# Glu21 and Its Nonpolar Surroundings: Nanobody Variants Against a Fungal Profilin

## Glu21 and the face around it

Glu21 is the one charged residue in a target surface that is otherwise mostly nonpolar. Around it lie Ala10, Ala11, Ile12, Ala22 and Met88 from the strands, and Val104, Leu108, Tyr111, Ile112 and Tyr115 from the helices. Ser23, Ser24, Ser85 and Cys86 add small, mildly polar spots. A binder here has to cover a greasy face without leaving an acid unanswered.

The target is profilin from Aspergillus terreus, a member of a family of small actin-binding proteins. Every structure and every binding effect described here is a computed prediction, and nothing has been measured in a laboratory.

Target sequence, profilin: MGAHSAVWQAAIASHDLSGVEASSAGFTLSPQELSGIAAVYQDPTSGFTNGLTIGGEKFVAIKADDRSIYGKKGKEGIVVVKAKSCVMIAHHGESVQTTNAATVVENLVDYINKYS

The binder is a nanobody, numbered sequentially along the chain shown rather than by an antibody scheme.

Starting nanobody sequence: QVQLQESGGGLVQAGGSLRLSCAASGRTDSVNAMGWFRQAPGKEREFVATIILEVGIAYYTDSVKGRFTISRDNAKNTVYLQMNSLKPDDTAVYYCAATEGFYRPYSKQELYAYWGQGTQVTVSS

In the starting model, two loops do most of the work. From CDR2, Val55 and Ile57 cover nonpolar target residues, Ala58 pairs backbone to backbone with Ser23, and Tyr59 hydrogen-bonds to Glu21. From CDR3, Phe102 sits among Ile12, Met88, Leu108, Tyr111 and Ile112, while Arg104 forms a salt bridge with Glu21. Each variant below is compared with the parent sequence, meaning the best design so far.

## Tyr59, Phe102 and Arg104 around the acid

The first variant, Y59R + F102W, changes one residue in each loop, and it underperforms the parent sequence in silico. The parent sequence therefore stays as it is. Tyr59 had both a hydrogen bond and packing to Glu21, whereas Arg59 keeps only its contact with Ala22. Trp102 still packs against Tyr111 and Ile112 and gains a backbone hydrogen bond to Tyr111, but contacts with Ile12, Met88 and Leu108 disappear. Arg104 also loses its hydrogen bond to Ser85. The thinner nonpolar contact at 102 may contribute, though the two replacements cannot be separated.

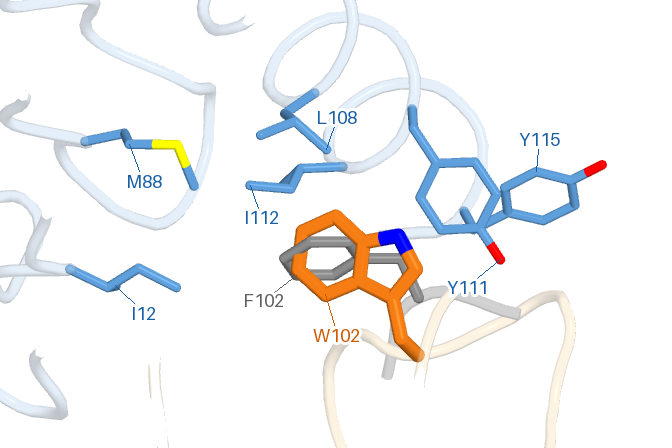
F102W in close-up, with the old side chain gray, the new one orange and target residues including Leu108, Tyr111 and Ile112 blue. Each close-up shows one of several predicted models, with close polar atoms joined by dashes; only those that persist from model to model count as bonds in the text.

R104F is tested alone, and computed binding goes down sharply, so the parent sequence is retained. Arg104 had held Glu21 through a salt bridge, hydrogen-bonded to Ser85 and packed against Cys86. Phe104 has none of these contacts and comes only marginally near Tyr115. The damage spreads: Tyr59 loses its hydrogen bond and packing to Glu21, and Phe102 loses Ile112. A likely reason is that a nonpolar ring cannot answer the charge on Glu21.

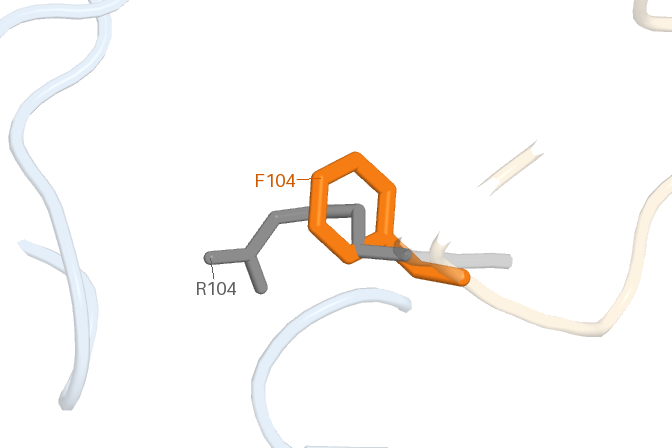
R104F in close-up, with the old binder laid onto the new pose and no target residue close enough to be drawn.

## Val55 against the helix

V55I adds a single carbon to a CDR2 side chain. The variant underperforms in silico, and Val55 stays in the parent sequence. Val55 packs against Val7, Ala10 and Leu108 of the target; Ile55 keeps all three and adds Met88. Contacts at this position therefore do not account for the drop. The one recorded loss is elsewhere, where the binder's Tyr103 no longer packs against Tyr115.

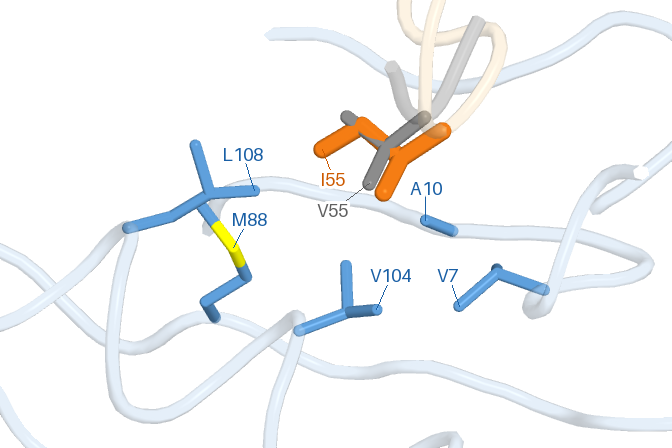
V55I in close-up, with Val7, Ala10, Met88, Val104 and Leu108 of the target.

V55K puts a long, charged side chain at the same place, and computed binding falls by a large margin. The parent sequence is again unchanged. The model gives no reliable placement for Lys55, so its new contacts cannot be read. The old neighbors, Val7, Ala10 and Leu108, are all nonpolar, and a positive charge probably has little to gain among them.

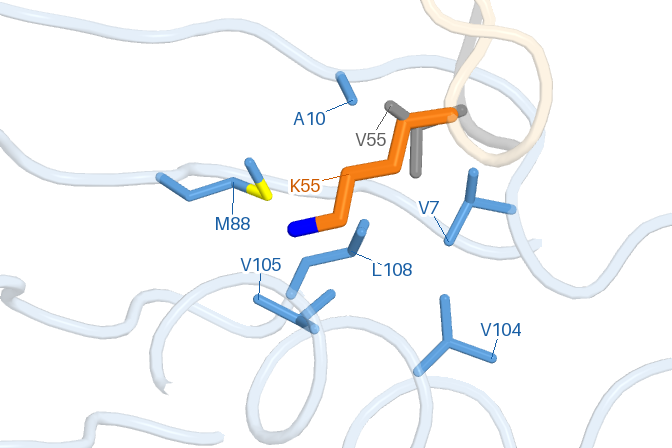
V55K in close-up, with the variant laid onto the earlier design's pose near Val7, Ala10, Met88 and Leu108.

## Position 104 and the far part of CDR3

The variant R104H + Q109E outperforms the parent sequence in silico and becomes the new parent sequence. His104 gives up the salt bridge, yet it hydrogen-bonds to both Glu21 and Ser85 and packs against Ser85, Cys86 and Ile112. Tyr59 loses its contacts with Glu21, keeping Ala22, while Tyr103 gains packing on Tyr111. Val55 exchanges Leu108 for Met88. Histidine is both polar and aromatic, which plausibly suits a spot where an acid adjoins nonpolar residues. Position 109 has no steady target contact before or after, but Q109E was not tested alone, so its share is unknown.

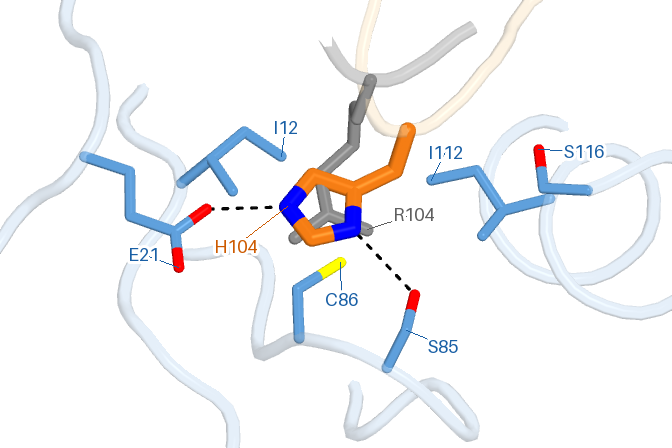
R104H in close-up, with Ile12, Glu21, Ser85, Cys86 and Ile112 among the target residues drawn.

## CDR2 and CDR3 changed together

G56D + I57L + G101N touches both loops. Computed binding drops heavily, and the parent sequence is kept. Beforehand, Gly56 sits close to Ser23, Ser24 and Ala25 with little real contact, Gly101 is similarly near Tyr111, and Ile57 packs against Ala10, Ala11, Ile12, Ala22 and Ser23. None of the three new residues is placed with confidence. No cause can be assigned to any one of them from this variant.

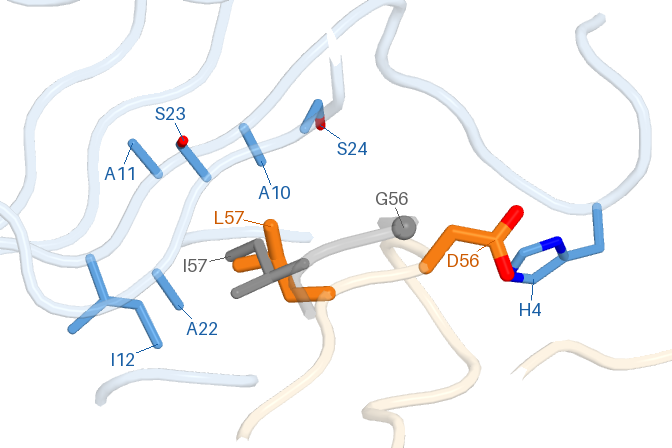
I57L and G56D in close-up, with Ala10, Ala11, Ile12, Ala22, Ser23 and Ser24 among the target residues drawn.

G56E + G101T revisits both glycines and underperforms by a wide margin in silico; neither replacement is carried forward. Glu56 stays only loosely near Ser23, Ser24 and Ala25, so the longer acid gains nothing visible. Thr101 does pack against Tyr115. Elsewhere, Glu54 loses a backbone hydrogen bond to Ser5, and Val55 trades Val7 and Met88 for Leu108. Added bulk at the glycines may disturb the loops, but the pair leaves the responsible position open.

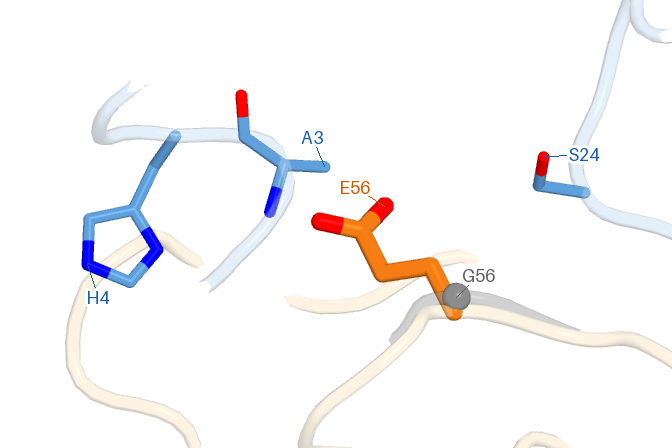
G56E in close-up, with Ala3, His4 and Ser24 of the target.

The next variant is E54D + V55I + F102S. It sends computed binding down by a large amount, leaving the parent sequence in place. In the parent model, Glu54 makes its backbone hydrogen bond to Ser5 and packs against Val104, Val55 packs against Val7 and Met88, and Phe102 covers Met88, Leu108, Tyr111 and Ile112. All three replacements lack a trustworthy position. Serine is small and polar, so it could hardly replace the nonpolar cover of Phe102, though the share of each change is unresolved.

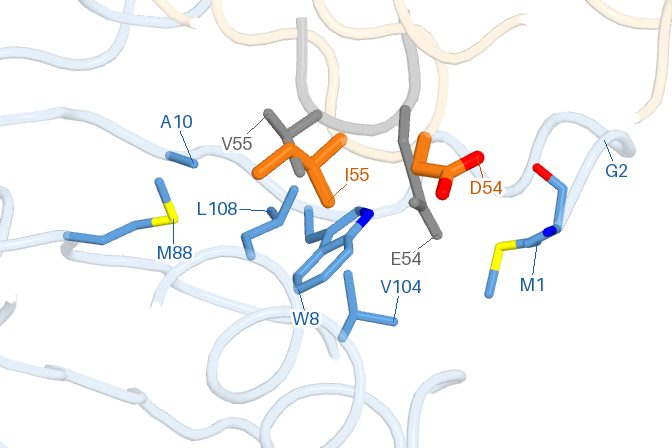
V55I and E54D in close-up, with Trp8, Ala10, Met88, Val104 and Leu108 among the target residues drawn.

## The start of CDR3

T99S shortens a side chain at the base of CDR3, by one methyl group. Computed binding goes up, and the variant becomes the parent sequence. As a single replacement it can take the credit, but its contacts do not say why: neither Thr99 nor Ser99 steadily touches the target. Around it, Val55 regains Leu108 and His104 picks up Ile12, while His104 loses its hydrogen bond to Ser85 and its packing on Ser85 and Ile112. That mixed exchange offers no clear explanation.

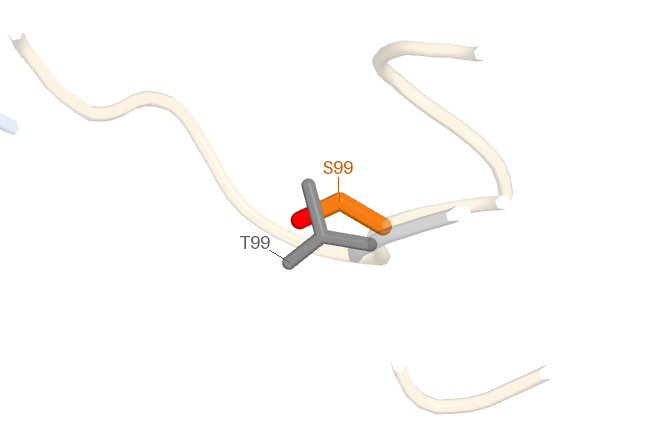
T99S in close-up, with no target residue close enough to be drawn.

## Glu54 and the outer edge

E54L swaps an acid for a nonpolar side chain, and computed binding stays essentially level. The parent sequence does not change. Leu54 still packs against Val104 but no longer makes the backbone hydrogen bond to Ser5, while Val55 exchanges Val7 for Trp8. A nonpolar residue is a reasonable match for Val104, which may be why the lost hydrogen bond carries no visible penalty.

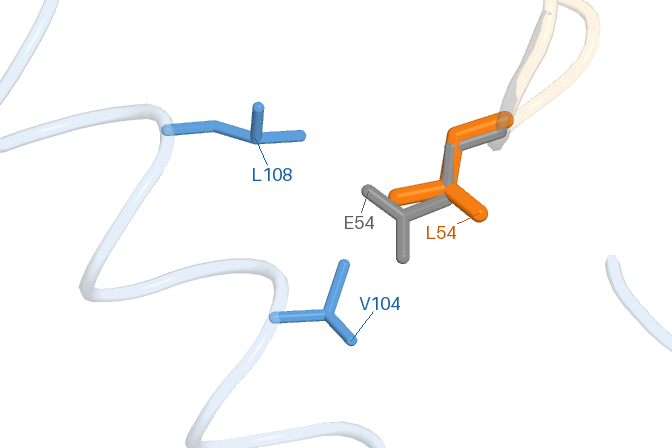
E54L in close-up, with Val104 and Leu108 of the target.

D29F moves to CDR1, where it performs on a par with the parent sequence in silico and is not adopted. Asp29 is only loosely near Met1, and Phe29 has no steady target contact. With so little contact before or after, a flat result is unsurprising.

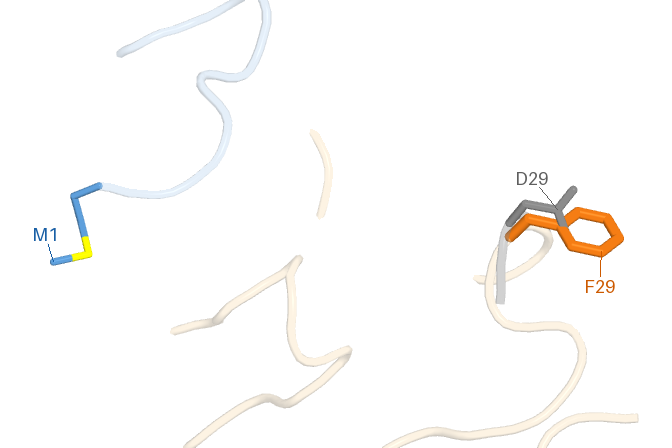
D29F in close-up, with Met1 of the target.

L53Y + I57V returns to CDR2, and the variant underperforms the parent sequence, which remains in use. Leu53 packs against Met1, a contact Tyr53 lacks. Val57 keeps Ala10, Ala22 and Ser23 but loses Ala11 and Ile12, as expected of a smaller side chain. The whole pose also shifts: Tyr59 gains Ile12 and Glu21, while Glu54 swaps its contacts with Ser5 and Val104 for Leu108, and Val55 loses Val7. The reduced reach at 57 may matter, but it cannot be separated from L53Y.

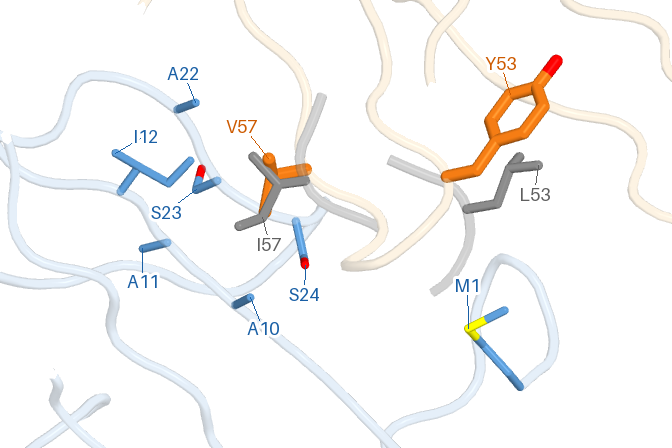
I57V and L53Y in close-up, with Met1, Ala10, Ala11, Ile12, Ala22 and Ser23 among the target residues drawn.

## The nonpolar anchors and the serine edge

I57L + F102M replaces two nonpolar residues with two others, and computed binding falls steeply. The parent sequence keeps Ile57 and Phe102. Leu57 loses only Ala22 from the set that Ile57 covered. Met102 holds Leu108 and Tyr111 and even adds Ile112, while Tyr103 lets go of Tyr111. Such modest changes do not explain so large a drop. Methionine does lack the aromatic ring of phenylalanine, which may count beside Tyr111.

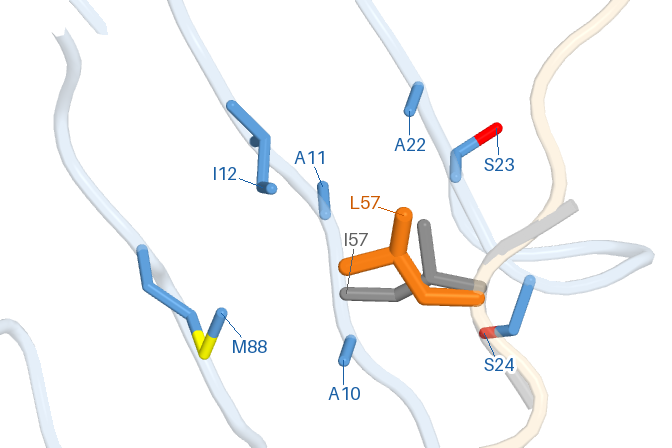
I57L in close-up, with Ala10, Ala11, Ile12, Ala22 and Ser23 among the target residues drawn.

G56D now appears alone, and its computed binding is about equal to that of the parent sequence, which is kept. Asp56 makes a backbone hydrogen bond to Ser24, as does Val55. Tyr59 adds Ile12, and His104 regains its hydrogen bond to Ser85 but gives up Ile12. These extra bonds bring no predicted benefit. The result also hints that G56D was not the main fault in the earlier triple variant, although that test used a different parent sequence.

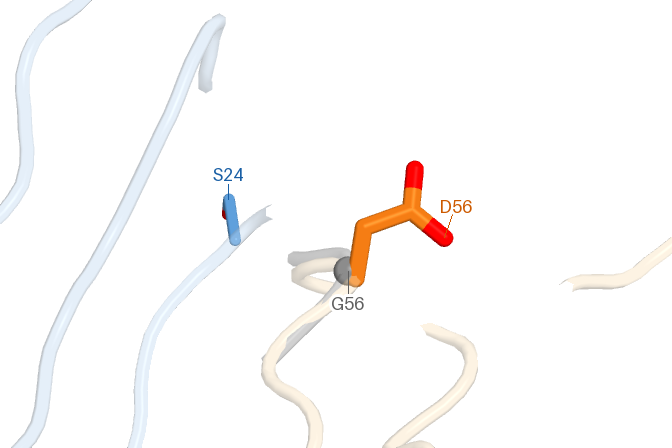
G56D in close-up, with Ser24 of the target.

A58T + Y59F alters neighboring CDR2 residues, and the variant falls far below the parent sequence in silico. Neither replacement is kept. Thr58 preserves the backbone pairing with Ser23 and adds a side-chain hydrogen bond to that residue's backbone. Phe59 keeps Ala22 and gains Ile12. His104 also gains Ile112, while Val55 loses Val7. On contacts alone this looks no poorer, so the size of the drop remains unexplained.

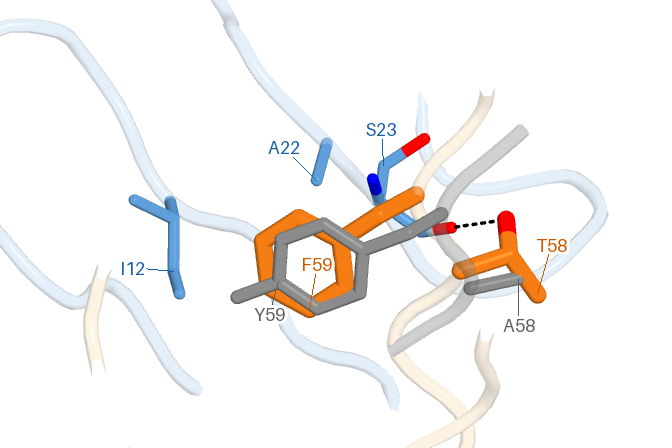
A58T and Y59F in close-up, with Ile12, Ala22 and Ser23 of the target.

## Position 54 with the CDR3 flank

E54L + P105R + S107D combines a CDR2 replacement seen before with two new ones in CDR3. It outperforms the parent sequence in silico and takes its place. Leu54 is now only marginally near Val104, and positions 105 and 107 have no steady target contact before or after. His104 recovers its hydrogen bond and packing on Ser85 while losing Ile12, and Val55 loses Val7. Since E54L alone left computed binding level on the same parent sequence, the gain seems to need P105R, S107D or the combination. The contacts do not show which.

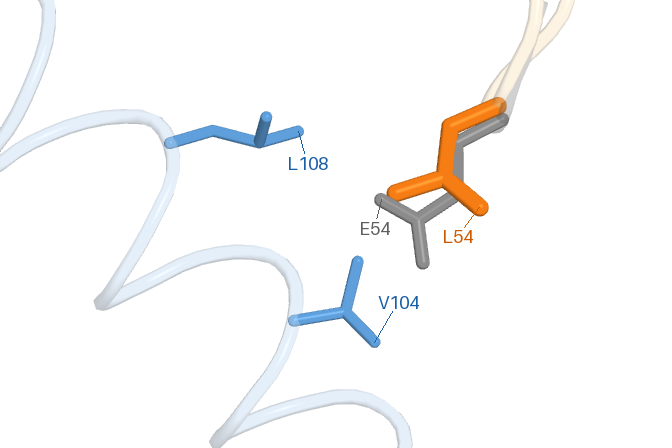
E54L in close-up, with Val104 and Leu108 of the target.

## The final complex

This last variant is the best design overall, with predicted binding far better than that of the starting nanobody. It carries E54L, T99S, R104H, P105R, S107D and Q109E.

Final nanobody sequence: QVQLQESGGGLVQAGGSLRLSCAASGRTDSVNAMGWFRQAPGKEREFVATIILLVGIAYYTDSVKGRFTISRDNAKNTVYLQMNSLKPDDTAVYYCAASEGFYHRYDKEELYAYWGQGTQVTVSS

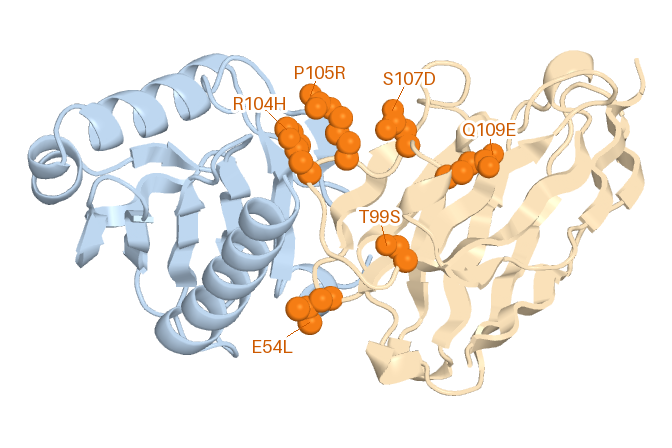
The whole final complex, with the target pale blue, the binder pale orange and the side chains that differ from the start shown as orange spheres.

## What this target wants from a binder

The predictions favor a nonpolar core with one polar contact aimed at Glu21. In the final model, Ile57 covers Ala10, Ala11, Ile12, Ala22 and Ser23, Phe102 meets Leu108 and Tyr111, and Tyr103 packs against Tyr111 and Tyr115. Val55 rests on Met88, Tyr59 rests on Ala22, and Ala58 pairs with the backbone of Ser23.

Position 55 favors a compact nonpolar side chain: isoleucine alone is predicted to be worse, and lysine much worse. Position 104 needs a polar group that can reach Glu21. Phenylalanine fails there by a large margin in the predictions, while histidine appears in a better design, though alongside Q109E.

Keeping Ile57, Tyr59 and Phe102 is the cautious choice, because every variant that changes any of them scores worse in the predictions. Each was changed only in company, so the evidence is indirect. The same caution applies to Ala58 and Gly101. Position 56 tolerates aspartate by itself, and position 54 accepts leucine.

Finally, contact lists are an incomplete guide. T99S improves predicted binding without touching the target, while some variants with richer contacts do worse. The predictions favor protecting the nonpolar anchors and the polar link to Glu21 first, then testing changes beside the interface one at a time.